# Side-chain substitutions in an antibody Fv against a Gemmobacter sulfotransferase family protein

Target, possibly one domain of the protein: MPVYTIAGRRILFVHVPKTGGMAISAALQQAGDMRFDAPVRHDGHRFQPRHAAADTITSFYDTDWFDFIFLVVRDPVARAVSEYRYQRRKSGLHLARLIGFDTWLARALSRSAKDPSHRDNHFRPQTDFLLPQAQVFRYEDGLSAPLEALSALTGLDLTARLALRNPSPEPPFTPSDRSLDRLATAYRRDFETFGYPRPCP

Starting Fv, with VH and VL each numbered sequentially: VH: QVQLQQSGAELVKPGASVKISCKASGYTFDYYTINWVKQRPGKGLEWIGQIYPGGGLTNYNGKFKGKATLTADKSSSTAYMQFSSLTSEDSAVYFCAREDLDTQRGLEYWGQGTTLTVSS VL: DIQMTQTTSSLSASLGDRVSISCRASQDVDDDLNWYQQKPDGTVKLLIHYISSLHSGVPSRFSGSGFGTDYSLTITNLEQEDIATYFCQQDNSSPWTFGAGTKLEIK

Predicted structure:
């Protein structure tokens, strides 16, 4: 999970998988460095996974230390499709290249129900990343929005650093009615908390 | 307990063929990929390719296409790598390693390695 | 092919030290960056997957970080058993490629 100091401001970007975080992190990395001077709890495990959920973050950090905490969330259906397309673009033999989206999703959600950290939180509900102090941005509103907020905070123009990372995706498709039901159930809190329309079969 | 037990060291002449085995135990062989990795002395690691025994699928590093052939026998839970037309450049330690094609958490379990020496 | 560069081929440190081993990819590898440990007897173990996620059974004194093209493995409170060669590896694009390794020695 990226911790930055930019123009003297202490920033925590809670990196939810498949919500445009790579573009955000690239912009932050050009403007500042990852910081190690954030107060950390030295008890037990010092592991800091890139996609740490809120409970892991609070176990490592005093979140009051940060000047700005934010995350980017995304429509849960679009996020699941993005994960499938990401896995299909990965080289090597893996399930996303061997089976279709509906079968892949059913297996992924079943494994995530048994182990919420399955695939390093890539299937974890986005509400699990939400800290009380965090400002929430929606992917659908554009990735310039969080960078504009950071630019106002730091006095730097961070929006000029935004770049698209792989602008040639596979053609769009619509998940089956069965898959939409699975997503609506598994990510119910995401739809409700972040104001996304629940999919209707 | 997951184990990958490789066949013993091989000393062969240039131009020969060799077949190295990797016997799996402690898990369902058909559900995971077996990857093969080459290590020459003082060199890093090179990925050769992978086999998915459950589907009979292979994927090769292009550098090793035509040189290495990956096969698997599901009834004995054993993966094989066969080299043809051996040269001194093929002298190395060869590892097999398992990856879960669903979680994709890297090469989680490794065999002990098989030393291949090609000498004239 | 994606080239993985570990510029430090060997590193000497004392027991109890903190060390960091660097790895640079020739292009962004997303989350697909792993670290392996090879002991002097030749045995290889996965330490870290997805840049920073510890593999089961790996001591918490190991940590991984990085983004874009620059990655690091950090070991704190070095112990005698940490004598090994450490490799970064990408599995984003075929062929999967490894760094040349960084050999860690204890003074």
């Amino acid at each position: 999970m990226p911790v930055y100091t930019i123009a003297g401001r202490r920033i925590l970007f809670v990196h939810v998988p498949k919500t445009g975080g790579m573009a955000i992190s690239a912009a932050l990395q050009q403007a500042g460095d990852m910081r190690f001077d954030a107060p950390v709890r030295h008890d037990g495990h010092r592991f800091q996974p890139r996609h740490a959920a809120a409970d892991t973050i609070t176990s490592f950090y005093d979140t009051d230390w940060f000047d700005f905490i934010f995350l980017v969330v995304r429509d849960p259906v679009a996020r699941a499709v993005s994960e499938y397309r990401y896995q299909r673009r990965k080289s090597g033999l893996h399930l996303a290249r061997l089976i279709g989206f509906d079968t892949w999703l059913a297996r992924a959600l079943s494994r995530s129900a048994k182990d919420p950290s399955h695939r390093d939180n890539h299937f974890r509900p986005q509400t699990d990343f939400l800290l009380p102090q965090a400002q929430v941005f929606r992917y659908e509103d554009g990735l310039s929005a969080p960078l504009e907020a950071l630019s106002a905070l730091t006095g730097l123009d961070l929006t000029a650093r935004l770049a698209l990372r792989n602008p040639s995706p596979e053609p769009p498709f619509t998940p089956s009615d069965r898959s939409l039901d699975r997503l609506a159930t598994a990510y119910r809190r995401d739809f409700e908390t972040f104001g996304y329309p629940r999919p209707c079969p | 307990q997951v184990q990958l037990q490789q066949s013993g060291a091989e000393l062969v002449k240039p131009g020969a063929s060799v077949k190295i085995s990797c016997k799996a135990s402690g898990y369902t062989f058909d559900y995971y990929t077996i990857n093969w990795v080459k290590q020459r002395p003082g060199k890093g690691l090179e990925w050769i390719g992978q086999i998915y025994p459950g589907g009979g699928l292979t994927n090769y590093n292009g550098k090793f296409k035509g040189k290495a052939t990956l096969t698997a026998d599901k009834s004995s839970s054993t993966a094989y790598m066969q080299f043809s037309s051996l040269t001194s450049e093929d002298s190395a330690v060869y590892f097999c390693a398992r990856e879960d094609l669903d979680t994709q958490r890297g090469l989680e379990y490794w065999g002990q390695g098989t030393t291949l020496t090609v000498s004239s | 092919d994606i080239q993985m560069t570990q510029t430090t081929s060997s590193l000497s440190a004392s027991l109890g030290d903190r060390v960091s081993i660097s790895c640079r990819a020739s292009q962004d590898v997303d989350d697909d960056l792993n670290w392996y440990q090879q002991k002097p007897d030749g045995t290889v173990k996965l330490l870290i997957h997805y840049i920073s996620s510890l593999h089961s059974g790996v001591p918490s004194r190991f940590s991984g970080s990085g983004f874009g093209t620059d990655y690091s493995l950090t070991i704190t409170n070095l112990e005698q058993e940490d004598i090994a060669t450490y490799f970064c590896q990408q599995d984003n694009s075929s062929p999967w490629t490894f760094g040349a390794g960084t050999k860690l020695e204890i003074k």

Every structure and effect reported here is computed rather than measured.

## VL L54I

Consider VL L54I in CDR-L2, where leucine packs against F47 in a target loop. Relative to the starting design, our reference, predicted affinity is neither raised nor lowered. Isoleucine also rests on F47, suggesting that either hydrophobic shape serves. The reference keeps leucine.

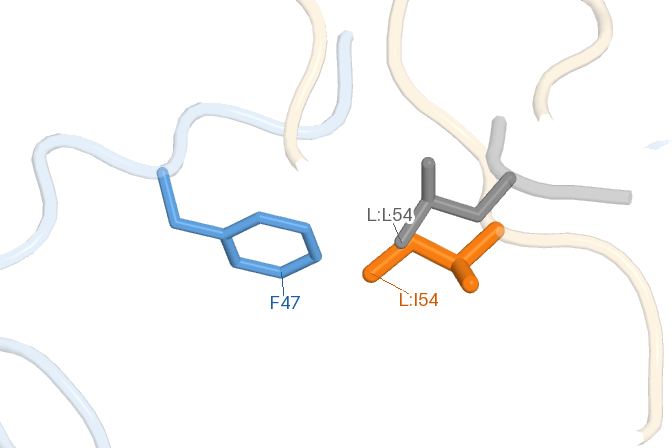
VL L54I beside target F47, with the old side chain gray, the new one orange and target residues blue. Dashes in these pictures mark polar contacts in a single prediction; the discussion ignores those that don't recur across predictions.

## VH L101W

In CDR-H3, VH L101 packs against target H94 and L95 and forms a backbone-to-backbone hydrogen bond with L95. The L101W variant is predicted to bind far worse and is dropped. No reliable pose emerges, but the large indole ring may not fit where leucine does.

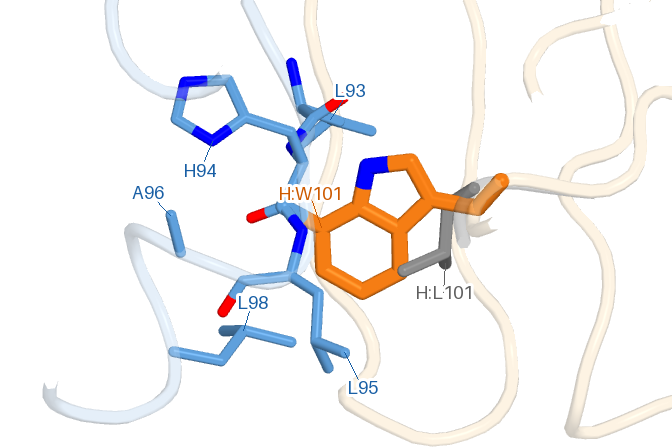
VH L101W with target H94, L95 and L98.

## VL S52V

VL S52 in CDR-L2 only grazes the target loop from F47 to R50. With S52V, the modelled association deteriorates, so serine stays. The placement of this design is uncertain, and serine's faint contacts do not explain the loss.

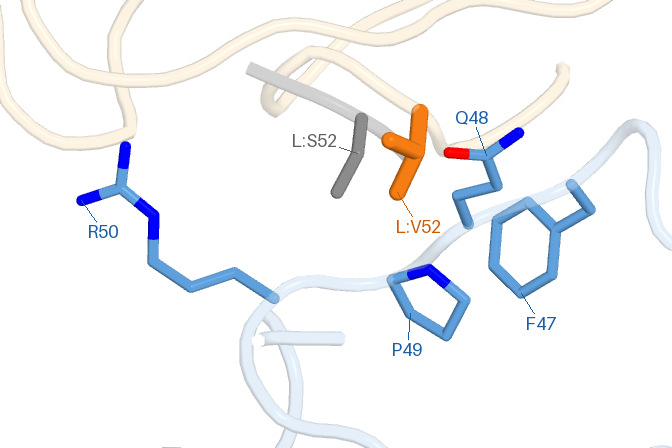
VL S52V near target F47 through R50.

## VH N59D

VH N59 in CDR-H2 packs against L93 in a target loop. Modelling indicates that N59D leaves the interface about as strong as before. Aspartate retains that contact, packs against target G92 and hydrogen-bonds to its backbone. Burying part of a charge may offset the new bond. The reference is unchanged.

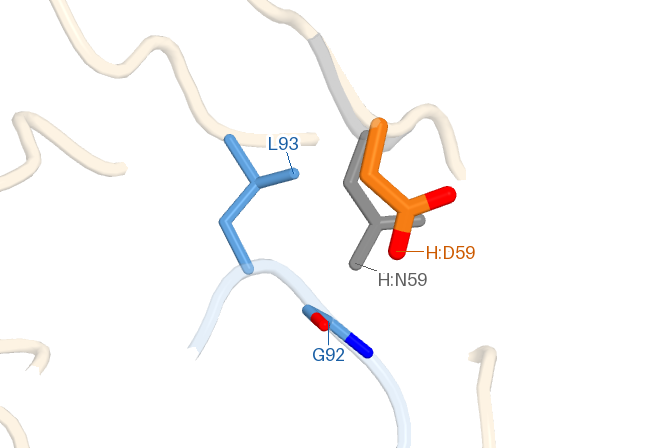
VH N59D with target G92 and L93.

## VL Y50F

VL Y50 in CDR-L2 lies against target R119 and D120 and hydrogen-bonds to R119. The design carrying Y50F roughly matches the reference in predicted binding. Phenylalanine preserves the packing without the hydrogen bond, so the hydroxyl appears dispensable. Tyrosine nevertheless stays.

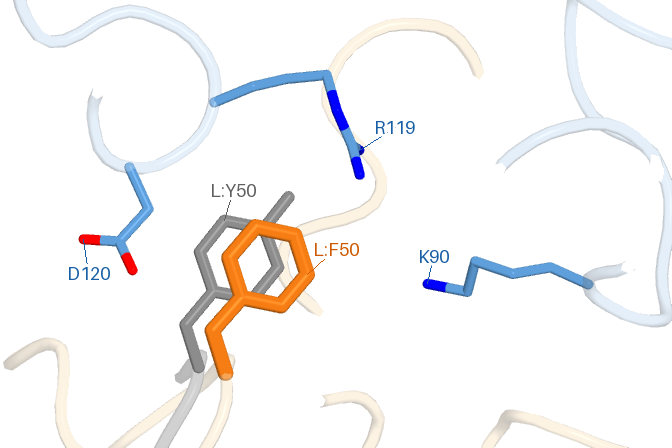
VL Y50F with target R119 and D120.

## VL D30N

Consider VL D30N in CDR-L1, where aspartate packs against Y86 on a target helix. Predicted affinity is essentially level with the reference, which stands. The new residue hydrogen-bonds to Y86 through its backbone. The negative charge seems unnecessary in this design, where it has no salt-bridge partner.

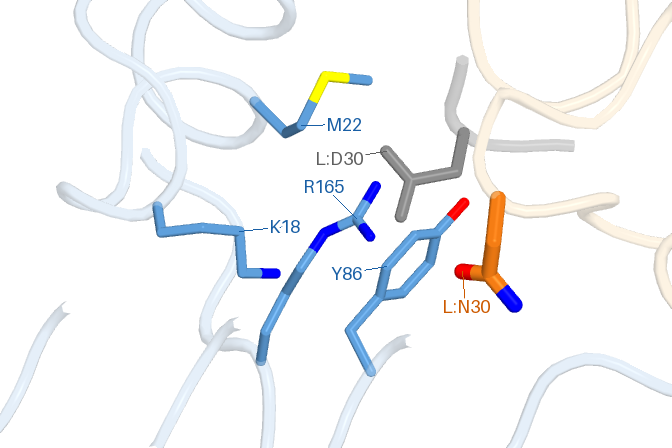
VL D30N near target Y86.

## VL Y50E

VL Y50E places glutamate where tyrosine packs against target R119 and D120 and hydrogen-bonds to the arginine. This variant is expected to bind worse and is discarded. It has no dependable pose. Since phenylalanine is tolerated, loss of the ring is a plausible cause, as is repulsion from target D120.

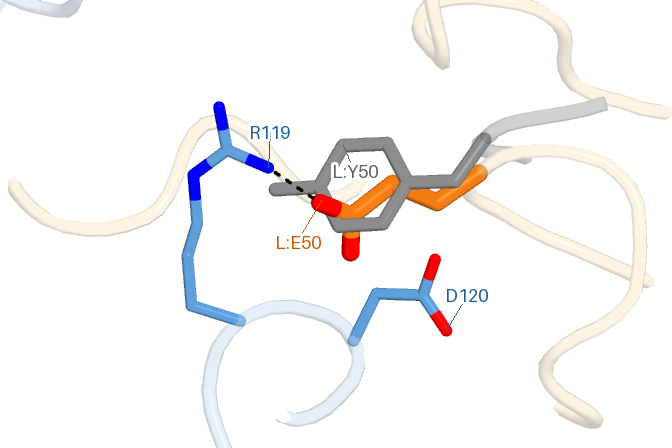
VL Y50E with target R119 and D120.

## VH L101Y

VH L101Y replaces the leucine lying against target H94 and L95. With tyrosine, the predicted association weakens, and leucine is retained. Again the pose is unresolved. Both aromatic replacements lose ground, which suggests limited room at this position.

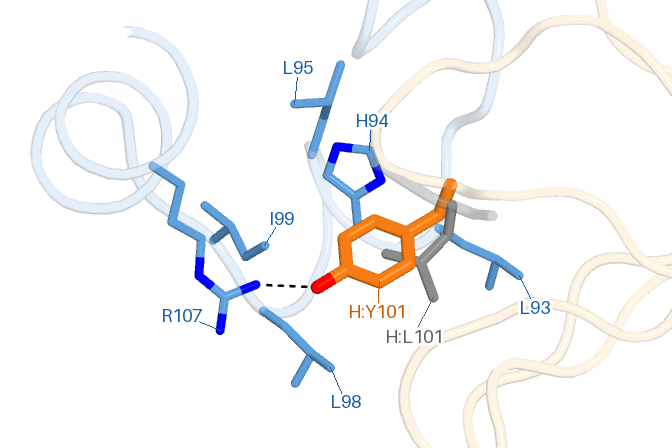
VH L101Y with target H94, L95 and L98.

## VL V29Y

VL V29 in CDR-L1 has no consistent contact with the target. According to the model, V29Y strengthens the interface, and this design becomes the reference.

Tyrosine itself only brushes target M22 and R50, but its neighbors gain partners. VL D28 and D30 form salt bridges with target R50, and D30 hydrogen-bonds to target H51. Meanwhile, VL S53 and L54 lose their contacts with target D120 and F47, and VL D32 stops packing against target K90. The larger side chain probably acts indirectly, repositioning the acidic loop toward the arginine.

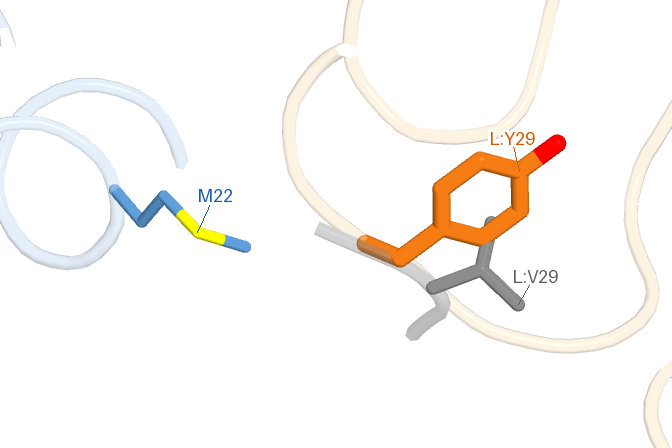
VL V29Y near target M22.

## VH F29S

VH F29 in CDR-H1 likewise lacks a steady target contact. The design carrying F29S outperforms the reference in predicted binding and replaces it, keeping VL V29Y.

Serine scarcely reaches target R107, but nearby VH Y31 now packs against target L95, I99 and R107. In exchange, VH D102 and Q104 lose packing against target L95 and H94, respectively. Phenylalanine at this position commonly points into the antibody domain, so removing it may free CDR-H1 to present Y31 to the target.

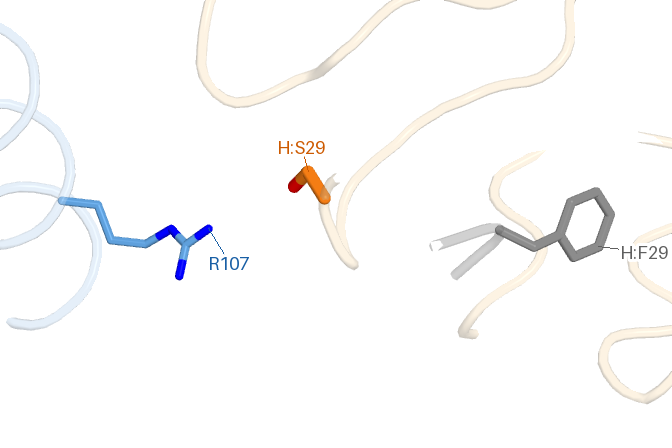
VH F29S near target R107, with the old binder superimposed on the new pose.

## VL D32Y

Consider VL D32Y in CDR-L1, where aspartate hydrogen-bonds to target Y86 and forms a salt bridge with target K90. Predicted affinity falls below the reference, so aspartate remains. Tyrosine hydrogen-bonds to target Q87 and R119 instead, but these neutral bonds apparently cannot replace the charge pair and the bond to Y86.

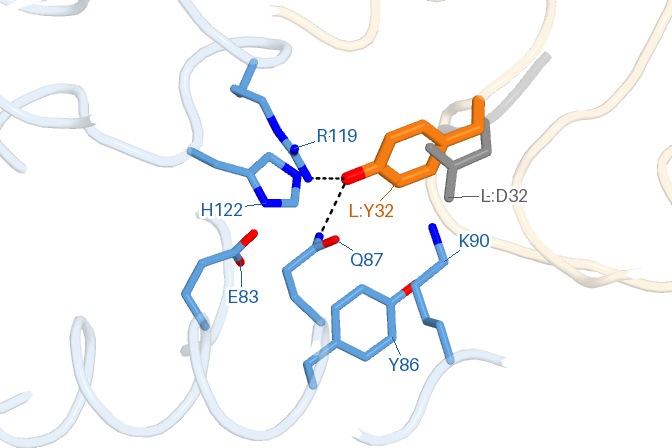
VL D32Y with target Y86, Q87, K90 and R119.

## VL N92D

VL N92 in CDR-L3 hydrogen-bonds to target Y86 in the current reference. The N92D variant brings no clear predicted gain or loss and is not adopted. Aspartate makes only glancing contact with target Y86 and K90, forming no salt bridge. The original bond seems to contribute little.

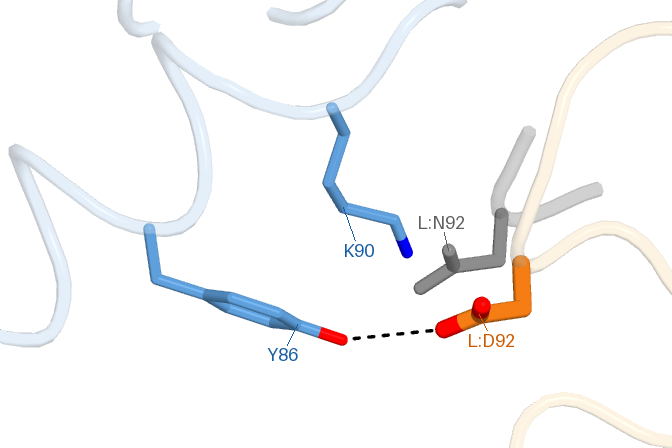
VL N92D near target Y86 and K90.

## VH N59S

In the current reference, VH N59 lies at the edge of contact with target G92 and L93. With N59S, the modelled association holds, and the reference stands. Serine packs against L93. Together with the aspartate result, this suggests that several small polar residues serve equally well here.

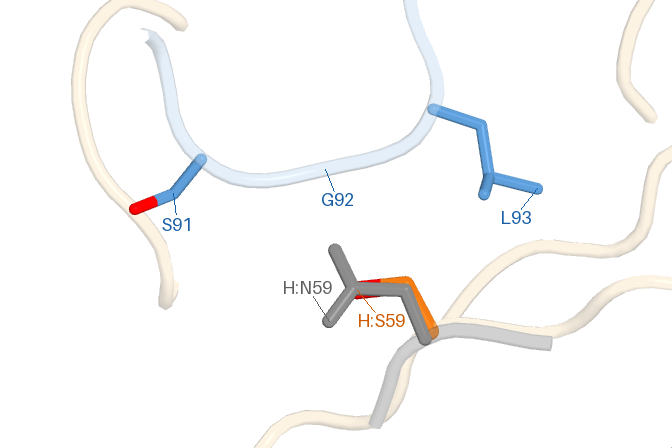
VH N59S with target G92 and L93.

## VH Q104N

VH Q104 in CDR-H3 now rests against target R119. The model finds interface strength about the same with Q104N, so glutamine stays. The shorter amide hydrogen-bonds to target R119 and the L93 backbone and packs against H94 and R119. Other bonds form nearby, but VL Y50 loses its bond to R119. The rearrangement appears to offer no net advantage.

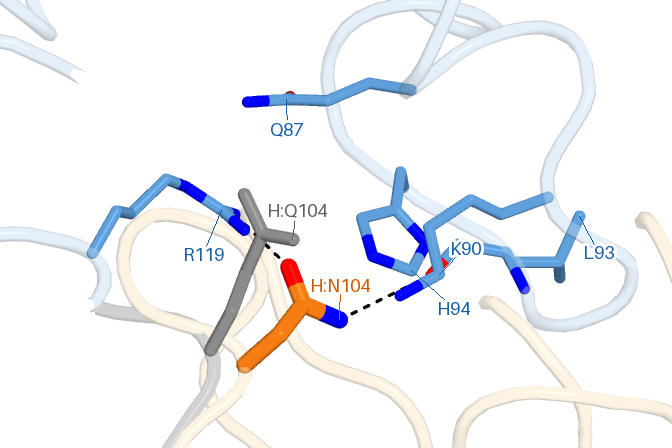
VH Q104N with target L93, H94 and R119.

## VH T33Y

VH T33 in CDR-H1 packs against target L93. The design carrying T33Y underperforms the reference in predicted binding and is set aside. Tyrosine packs against target L93 and H94 and hydrogen-bonds to their backbones, so the contacts alone do not explain the decline. Accommodating the ring may strain the surrounding fit.

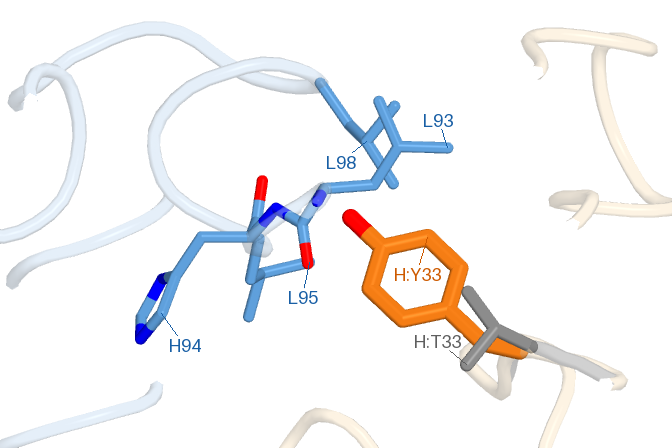
VH T33Y with target L93 and H94.

## VH T103E

Consider VH T103E in CDR-H3, where threonine makes only marginal contact with target R111 and H118. Predicted affinity rises above the reference, and the substitution is kept. Glutamate forms a salt bridge with R111 on a target helix, while framework residue VL S65 gains a hydrogen bond to the backbone of target R46. The longer, acidic side chain probably helps by reaching a positive charge that threonine cannot pair with.

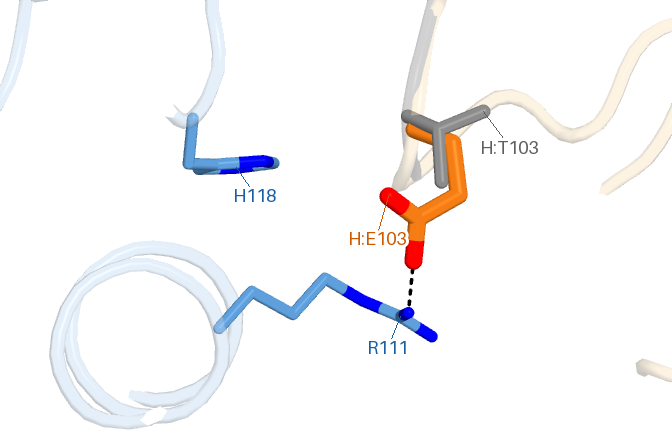
VH T103E with target R111 and H118.

## What the predictions favor

The best design combines VL V29Y, VH F29S and VH T103E. It has a confidently modelled interface and is predicted to bind far better than the starting Fv.

Final sequence: VH: QVQLQQSGAELVKPGASVKISCKASGYTSDYYTINWVKQRPGKGLEWIGQIYPGGGLTNYNGKFKGKATLTADKSSSTAYMQFSSLTSEDSAVYFCAREDLDEQRGLEYWGQGTTLTVSS VL: DIQMTQTTSSLSASLGDRVSISCRASQDYDDDLNWYQQKPDGTVKLLIHYISSLHSGVPSRFSGSGFGTDYSLTITNLEQEDIATYFCQQDNSSPWTFGAGTKLEIK

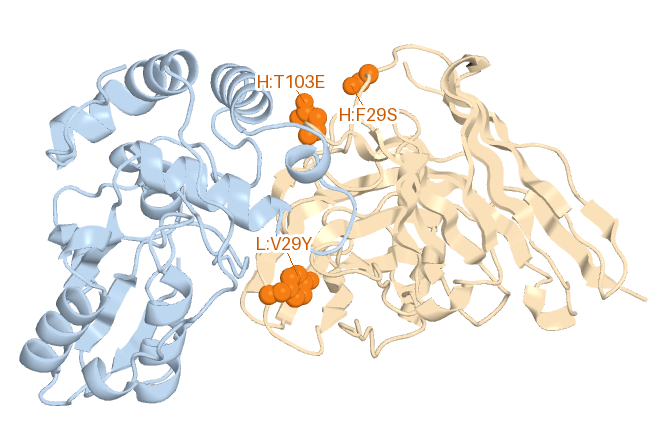
The final complex, with the target pale blue, the binder pale orange and the substituted side chains as orange spheres.

The predictions favor acidic side chains facing the target's basic residues: VH D102 at R107 and R111, VH E103 at R111, VL D28 and D31 at R50, and VL D32 at K90. Substitutions support this most directly at VH 103 and VL 32. An added acid that forms no salt bridge, as at VH 59 or VL 92, brings no predicted benefit.

The target's hydrophobic patch of L93, L95, L98 and I99 is covered chiefly by VH Y31, T33, Y52, L57 and L101. Here the models prefer leucine at VH 101 and threonine at VH 33. VL 50 appears to need an aromatic ring against target R119 and D120, with or without a hydroxyl. Tyrosine at VL 29 and serine at VH 29 seem to help by positioning their neighbors.

The predictions argue against bulky aromatics at VH 33 and 101, tyrosine at VL 32, glutamate at VL 50 and valine at VL 52. They favor complementary charge and a comfortable fit over simply adding contacts.